Editing a minibinder against ARH2

The binder covered a mostly helical patch on the inactive ADP-ribosyltransferase ARH2 from Euteleosteomorpha, where aromatic side chains lay among glutamates and other polar residues. It was a 75-residue minibinder that met this surface through helix 1, a loop and the start of helix 4. All structures and outcomes here were computed, and none was measured in a laboratory.

Target sequence: MEKFKAAMVLGAVGDALGYKKGRWESCTSGKKIQEELASLGGLESLTLDPENWPLSDAVLMHMTTAEALITDYWCLEDLYREAVRLYVEAMVSLQGRAPDPATVEPCVHLKPHNFLLAWHTPFNEKGSGFGAAAKAMCVGMRYWQPERLDNLVEVSIEIGRMTHNHPTGFLGSLTTALFASFAIQGKPLVTWGRELMKVIPRAEEFCKKTIRHMAEYQENWFYFEAKWQFYLEEREIDKDGNNKPSFPDAYDAEETDKMYKRWSSEGRAGRRGHDAPMIAYDALLAAGGDWAELCKRAMFHGGESEATGLIAGCLYGLMNGINQVPLNLYRDLDKREHLEELGEALYKAASAEKCTEK

Starting binder sequence: DDFDERFFQVAMRIFLKKVRKLNGLDPDDLDDEDYDLLKNPDFQAWLREKIKDLPPKGLPVEELAKEFKKRFRRR

Predicted complex (target, then binder):
């Protein structure tokens, strides 16, 4: 329970740090961000209050996904209808607050009043953004048990593709859900990437069975696999038994920015569903369990640092809990009590006897 | 550059694994012919042209597998 609460809180802390009211989110230099942090007195001197350190729309989407998962749904279709209703309701709540178009536009095709097709959205050639990945860690928390892998795969894909109906987008949601499950199971961090690669064929078979967008998915599946396989080979962790990741000798802020940008296709590091989880994962590997080093790598870089901060902070909380994180970072955090309530409710939902099989 | 070339080497292997899967073969068990193709400059040039726009275009592996068969596996 405590690690589930820590995951929700530390994900939001990571988002707030990477975001800094848009200032650090828009900065293209991790070195400059870290210099500004030093001028503020470092991590130990910050107070993350709602006015100066608001949460980005990505946290709203992750919390909204968690709200759906804690309901008492009879079947997965009822879960998806509830998720659609809650996403649309969340978008209404953002009207007049200049919401990020990257948050609102994915939701325009949701059909809350269509019982059979509420979550069936068109294939979107532009649906490769990080938004699916950033909202899906709670899916892996809800369905973390090894015997629930089919649920995890199906739910993460449907939750992802209802807003990001492109394989690069929704395979990101599978990735972050699966990593959350691995964190809870206590799987060694170094193995997570190669275990993801073993699950992707199961995701492909699920998509074929739903008989939606088969041609478009077949055309767009290759990229995610190629990028992840390449990353794992570069780190020398693609094969079982290879448990010592290879990093650059001088893996400083400037080298970090260069490397993260090379993993993206176009635009900023972490913009897509493939590389936002990859940055978070690499940051966790390189940090070696140290929170301050994780912040430098996942939250204080020149890319989509609010998204990678959310993912990394959530996974860190599942692995380590909250005890090593300075209290000043979460004492005054926006929505803290609600985040803790969601973490507790996710734990209770996952622990319910629904996982007893027939 | 060297980074792009290393990525391309991985992309060639992933493409051949996908083609093997489409043909009902074990994608993890590349044979000698597959390894010869990894070194074949005509295959390299052909595939390099096909993958230069990833993403958002993606890679139409089933269509490319048909063209691949015509160019490199006609026998």
């Amino acid at each position: 329970m405590e690690k589930f609460k820590a995951a929700m809180v530390l994900g939001a802390v990571g988002d707030a740090l990477g975001y800094k009211k848009g200032r650090w989110e828009s900065c293209t230099s991790g070195k400059k961000i870290q210099e500004e942090l030093a001028s503020l007195g470092g991590l130990e001197s910050l107070t993350l209050d709602p006015e100066n350190w608001p949460l980005s729309d990505a946290v709203l989407m992750h919390m909204t996904t968690a709200e759906a998962l804690i309901t008492d749904y009879w079947c997965l279709e009822d879960l998806y209808r509830e998720a659609v209703r809650l996403y649309v309701e969340a978008m209404v709540s953002l009207q007049g607050r200049a919401p990020d178009p990257a948050t609102v536009e994915p939701c325009v095709h949701l059909k809350p009043h269509n019982f059979l097709l509420a979550w069936h959205t068109p294939f979107n050639e532009k649906g490769s953004g990080f938004g699916a990945a950033a909202k899906a860690m709670c899916v892996g928390m809800r369905y973390w048990q090894p015997e629930r892998l089919d649920n995890l795969v199906e739910v993460s894909i449907e939750i992802g593709r209802m807003t990001h109906n492109h394989p690069t987008g929704f395979l990101g949601s599978l990735t972050t859900a699966l990593f959350a499950s691995f964190a809870i199971q206590g799987k060694p961090l170094v193995t997570w990437g190669r275990e993801l690669m073993k699950v992707i064929p199961r995701a492909e078979e699920f998509c074929k069975k739903t008989i939606r967008h088969m041609a478009e998915y077949q055309e767009n599946w290759f990229y995610f696999e190629a990028k992840w396989q390449f990353y794992l080979e570069e780190r020398e962790i693609d094969k079982d038994g290879n448990n010592k990741p290879s990093f650059p000798d001088a893996y400083d802020a400037e080298e970090t920015d260069k490397m993260y940008k090379r993993w993206s296709s176009e635009g900023r590091a972490g913009r897509r569903g493939h590389d936002a989880p990859m940055i978070a994962y690499d940051a966790l590997l390189a940090a070696g369990g140290d929170w301050a080093e994780l912040c430098k790598r996942a939250m204080f870089h020149g890319g989509e640092s609010e998204a990678t901060g959310l993912i990394a902070g959530c996974l860190y909380g599942l692995m380590n809990g909250i005890n090593q994180v300075p209290l000043n970072l979460y004492r005054d955090l926006d929505k803290r009590e609600h985040l803790e309530e969601l973490g507790e409710a996710l734990y209770k939902a996952a622990s319910a006897e629904k996982c007893t099989e027939k | 550059d060297d980074f792009d070339e290393r990525f391309f080497q991985v992309a060639m292997r992933i493409f051949l694994k996908k083609v093997r899967k489409l043909n009902g073969l074990d994608p993890d068990d590349l044979d000698d012919e597959d390894y010869d193709l990894l070194k074949n400059p005509d295959f390299q040039a052909w595939l390099r042209e096909k993958i230069k726009d990833l993403p958002p275009k993606g890679l139409p592996v089933e269509e490319l597998a048909k063209e691949f068969k015509k160019r490199f596996r006609r026998r």

Each design was made from the baseline, meaning the best design up to that point, and compared with it. Positions up to 75 below are the binder's, and all higher numbers are the target's.

The first design was A11I/I51V. In helix 1, A11 rested against target F222, while I51 in helix 3 had no lasting contact with the target. The pair was annotated as affinity-enhancing in the prediction. I11 still lay against F222, I14 now reached target A226 and K18 met F222, although D4 lost its salt bridge to target R262. The larger side chain at position 11 probably fitted the aromatic ring better, but its effect was not separated from that of I51V. Both edits entered the baseline.

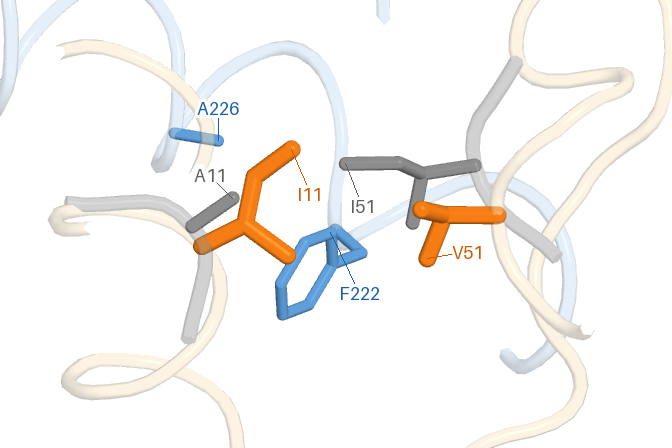
A11I/I51V is shown with target F222 and A226, with old side chains in gray, new ones in orange and target residues in blue. Each close-up shows one of several predicted models, with close polar atoms joined by dashes; the discussion ignores those that don't recur across predictions.

K18Y replaced a helix 1 lysine that leaned on target F222 and formed a salt bridge with E225. The edit was flagged as making little difference to predicted affinity. Y18 touched both residues and hydrogen-bonded to E225, while I14 lost contact with target A226. The ring and hydroxyl seemed to stand in for the lysine's carbon chain and charge. The baseline kept K18.

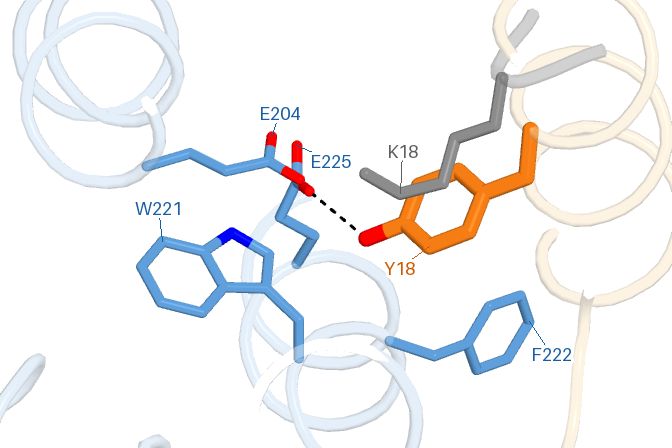
K18Y is shown with target E204, W221, F222 and E225.

R13N changed the helix 1 arginine that paired with target E233. Compared with the baseline, it produced much looser predicted binding. N13 made no steady contact with the target, probably because a short, neutral amide could neither reach the glutamate nor complement its charge. The edit was discarded.

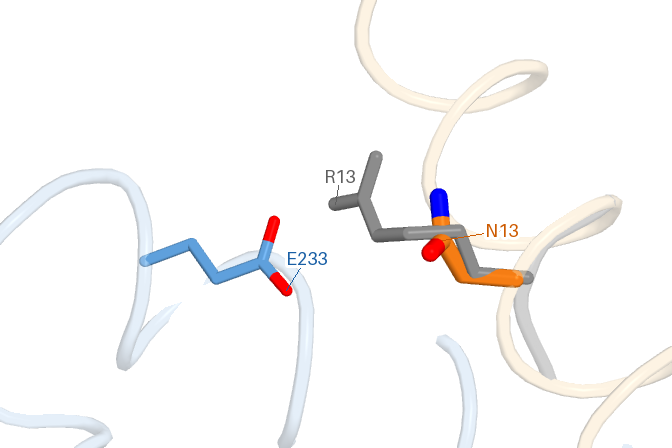
R13N is shown with target E233.

R13H/G58Y altered the same partner of target E233, along with a loop glycine that grazed target E219 and N220. The computed annotation was strongly affinity-reducing. No reliable bound arrangement emerged, so the new contacts could not be read. Losing the arginine may have been enough, given R13N, though tyrosine could also have strained the loop. Neither edit was kept.

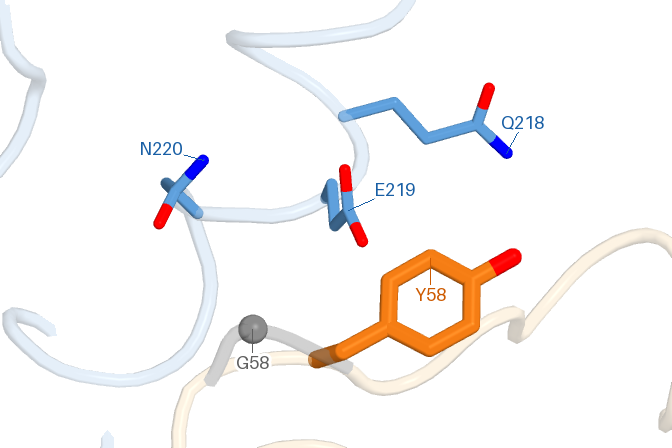
G58Y is shown with target Q218, E219 and N220.

F15Y/V61T edited two neighbours of target F222: F15 in helix 1 brushed it, and V61 in helix 4 sat against it. The pair was flagged for a predicted loss of affinity. Y15 still only brushed the ring, while T61 left it and lightly touched target Q218. Adding hydroxyl groups near a hydrophobic contact may have been unfavorable, though neither edit could be singled out. The baseline stood.

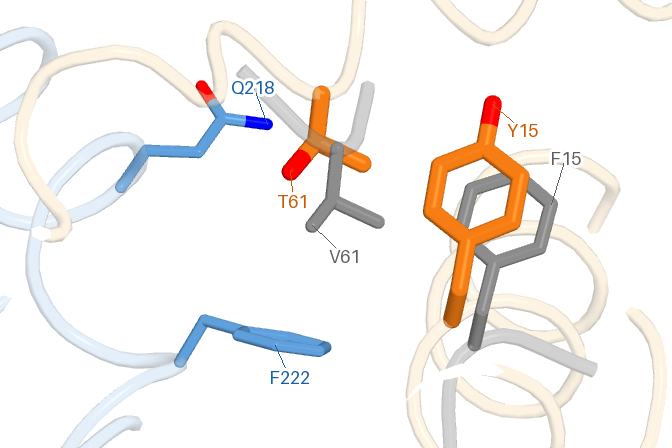
V61T and F15Y are shown with target Q218 and F222.

F3D/K18N/K21P lay along helix 1. F3 had rested on target F230 and R262, K18 had engaged F222 and E225, and K21 had skimmed P201 and E204. The design produced much looser modelled binding than the baseline and was dropped. D3 formed a salt bridge with R262 but gave up F230, N18 kept only faint contacts, and P21 had no steady partner. New packing of V10 on target A226 and F15 on F222 did not compensate. The lost interactions and a proline within the helix were all plausible causes.

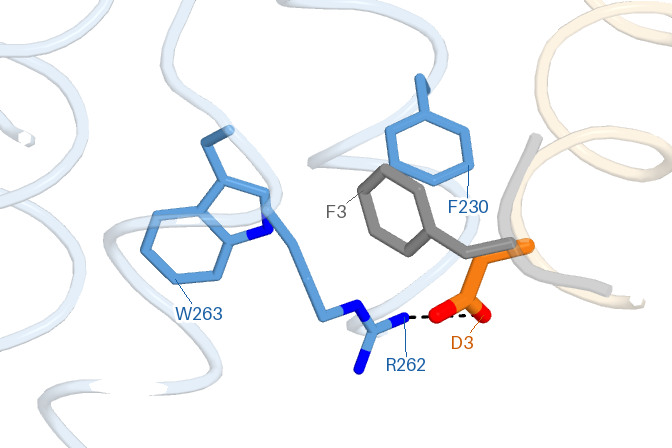
F3D is shown with target F230, R262 and W263.

I14M changed a helix 1 residue seated against target F222, A226 and Q229. Its predicted annotation was affinity-enhancing. M14 retained F222 and Q229 and touched E225 in place of A226. The longer, unbranched methionine probably followed this surface more easily than isoleucine did. I14M joined A11I/I51V in the baseline.

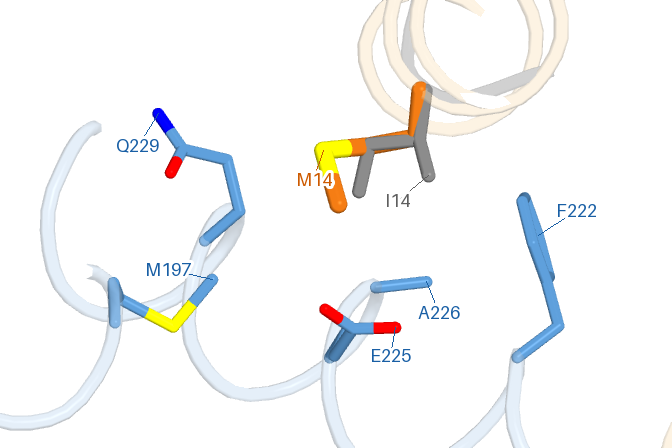
I14M is shown with target M197, F222, E225, A226 and Q229.

V10A/F15M/P55W involved helix 1, where V10 contacted target Q229 and F230 and F15 grazed F222, and the loop, where P55 met target Y223 and S265. It was flagged for a large predicted affinity loss. A10 held only F230, M15 had no steady contact, and W55 lay against Y223 and K227, while L54 lost Y223. Thinner packing along the helix and crowding in the loop may both have contributed. None of the edits was retained.

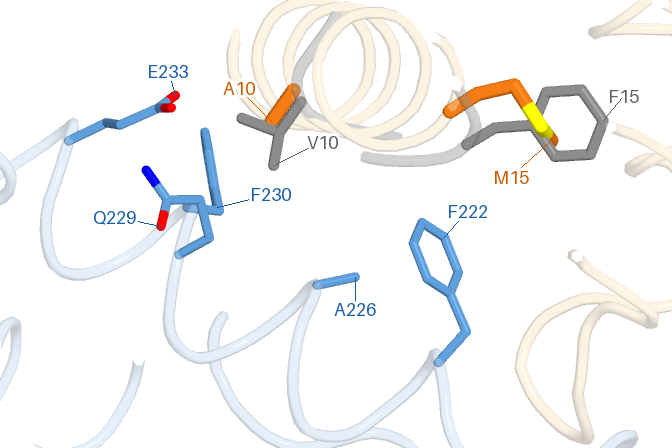
V10A and F15M are shown with target F222, A226, Q229, F230 and E233.

F3I/L59H/E62Q changed F3, which sat on target F230 and R262, and E62 in helix 4, which lay against Q218. In the loop, L59 had touched target F222 and made a backbone-to-backbone hydrogen bond with E219. Predicted binding was much looser than for the baseline, which stayed in place. I3 lost steady contact, H59 and Q62 only skimmed the target, and the backbone bond disappeared. Leucine may have positioned the loop for that bond, but the damage could not be assigned to one edit.

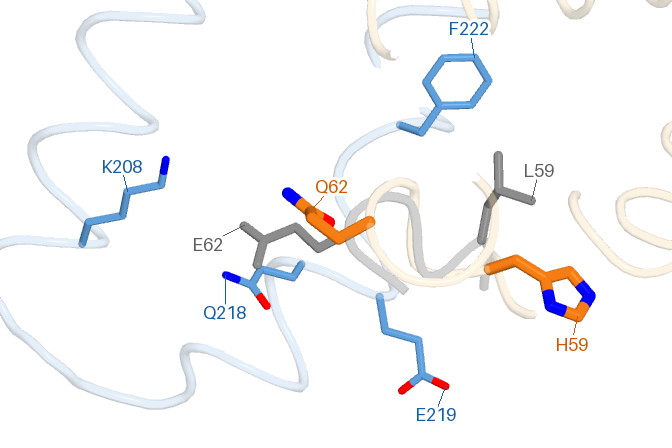
L59H and E62Q are shown with target K208, Q218, E219 and F222.

F7H replaced a helix 1 phenylalanine nestled against target A226, K227 and F230. The edit was annotated as strongly affinity-reducing in the prediction and was not kept. H7 retained K227 and F230 but lost A226, and P55 in the loop came away from target Y223 and S265. The smaller, more polar ring probably filled this site poorly and gave the loop less support.

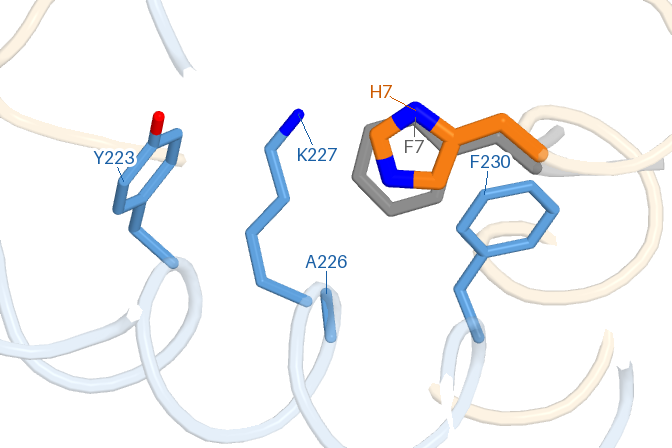
F7H is shown with target Y223, A226, K227 and F230.

V10I/G58A/V61A enlarged V10, which lay on target Q229 and F230, and G58, which skimmed E219 and N220, while shortening V61 against F222. The flag was for a large loss of computed affinity. I10 added target A226 and E233, and A58 settled against E219 and N220. However, A61 lost its hold, L54 left target Y223 and P60 left E219. The added bulk may have disturbed the fit, or the shorter A61 may have left a gap. The baseline was unchanged.

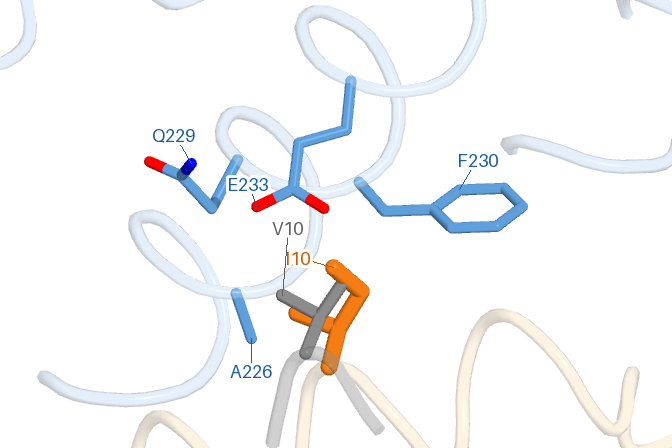
V10I is shown with target A226, Q229, F230 and E233.

R13Y/F15W/P60A changed the arginine paired with target E233, the phenylalanine grazing F222 and a loop proline resting on E219. Against the baseline, it produced much looser predicted binding and was set aside. Y13 had no steady partner, whereas W15 and A60 made much the same contacts as their predecessors. The missing salt bridge was the likeliest cause, in line with R13N, though the other edits may have added to the loss.

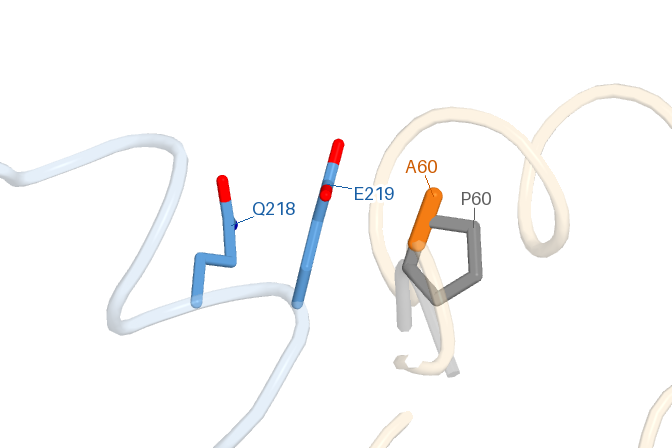
P60A is shown with target Q218 and E219.

M14I/V61P restored isoleucine where M14 touched target F222, E225 and Q229, and put proline where V61 touched F222. The computed annotation was affinity-reducing. I14 met target A226 and Q229 and P61 met Q218, so neither held F222. L54 also lost target Y223, and L59 lost its backbone bond to E219. Undoing I14M was expected to cost something by itself, which left the proline's share uncertain. The baseline kept M14 and V61.

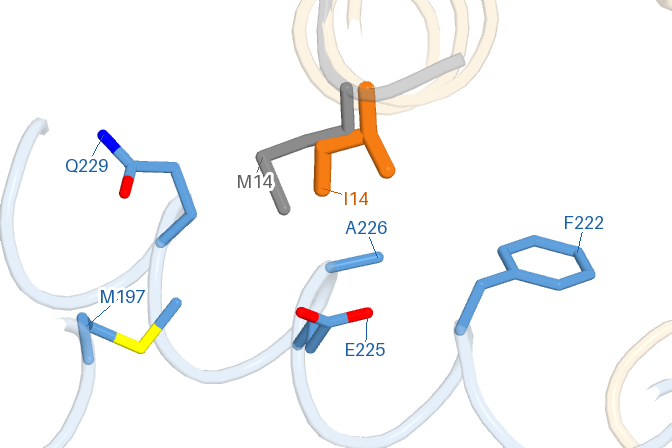
M14I is shown with target M197, F222, E225, A226 and Q229.

F15G removed a helix 1 side chain that made only glancing contact with target F222. It was flagged for a large predicted affinity loss and discarded. G15 still grazed F222, but V61 no longer rested on it. The direct contacts at position 15 did not explain so large a change. The phenylalanine probably braced the binder's own fold, and glycine may also have weakened the helix.

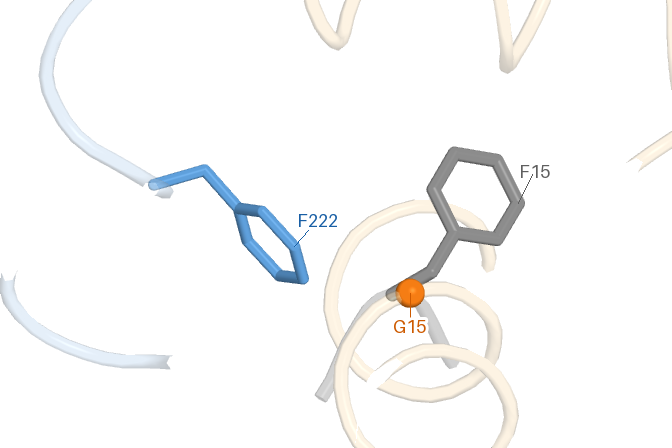
F15G is shown with target F222.

E5P/V10A/M14F fell within helix 1, where E5 had no steady target partner, V10 met target Q229 and F230, and M14 met F222, E225 and Q229. Modelled binding was much looser than for the baseline. The binder shifted: F14 added target M197, A10 kept only F230, and P5 stayed out of contact. D1 gained a backbone hydrogen bond with target R262 and F7 reached Y223, but F3 lost F230 and R262, and R6 lost its salt bridge to E234. Proline in the helix and the redistributed bulk could each have unseated the binder. The design was dropped.

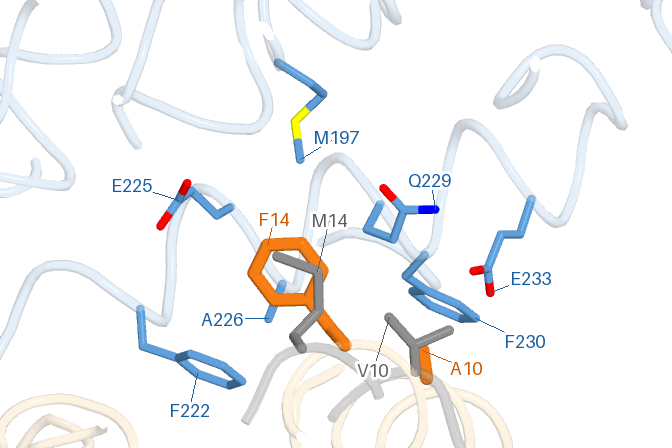
M14F and V10A are shown with target M197, F222, E225, Q229 and F230.

V10Y put an aromatic ring where valine lay against target Q229 and F230. The predicted annotation was strongly affinity-reducing, and the binder could not be placed on the target with confidence. With no new contacts to inspect, a reasonable inference was that tyrosine was too large for the space between the helices. V10 stayed in the baseline.

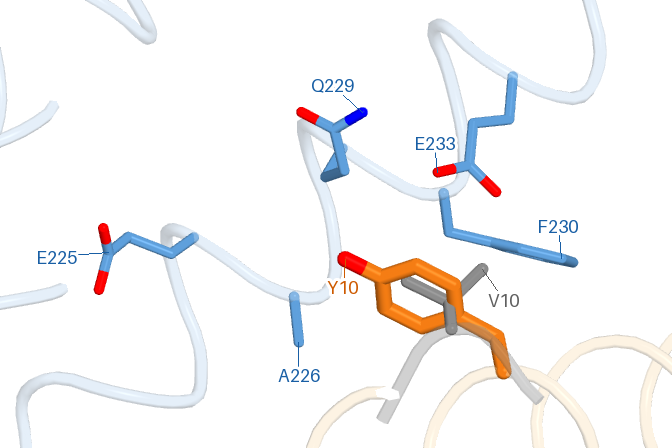
V10Y is shown with target E225, A226, Q229, F230 and E233.

R6K/L30F/L64V changed a helix 1 arginine that lay against target E234 and formed a salt bridge with it. Neither L30, in a loop, nor L64, in helix 4, had steady target contact. The design was flagged for a predicted affinity gain. K6 gave up E234 and sat near the like-charged target R262, F30 and V64 remained off the interface, and F7 gained target Y223. These contacts did not readily explain the gain, although altered packing within the binder may have seated helix 1 better. The three edits were carried forward together.

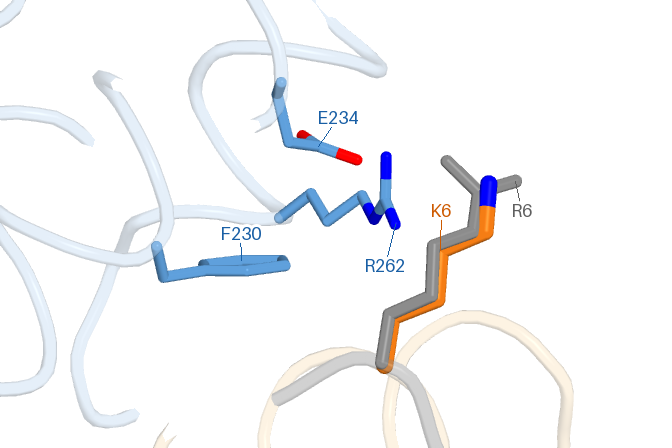
R6K is shown with target F230, E234 and R262.

The best design overall carried R6K/A11I/I14M/L30F/I51V/L64V. It was predicted to be far better than the starting binder, and its interface was modelled with confidence.

Final binder sequence: DDFDEKFFQVIMRMFLKKVRKLNGLDPDDFDDEDYDLLKNPDFQAWLREKVKDLPPKGLPVEEVAKEFKKRFRRR

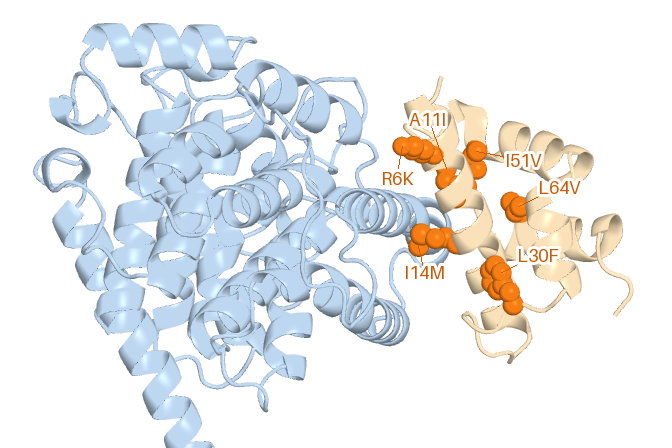
The whole final complex is shown with the target in pale blue, the binder in pale orange and side chains that differ from the start as orange spheres.

The predictions favored a hydrophobic face on binder helix 1 covering target F222, Y223 and F230. This meant phenylalanine at position 7, a compact valine at 10 and a flexible methionine at 14, with isoleucine at 11 and phenylalanine at 3 supported only by combined edits. Beside that face, they favored arginine at 13 to pair with target E233, while position 18 accepted lysine or tyrosine against F222 and E225. The rest of the interface came from L54 and P55 on target Y223, L59 and V61 on F222, and the backbone bond from L59 to E219, with P60 and E62 alongside. The predictions argued against a polar ring at 7, a bulky ring at 10, loss of the arginine at 13 and removal of the side chain at 15, despite its slight contact with the target. Designs that put proline into a helix or loosened the loop's contacts also fared poorly, though always alongside other changes.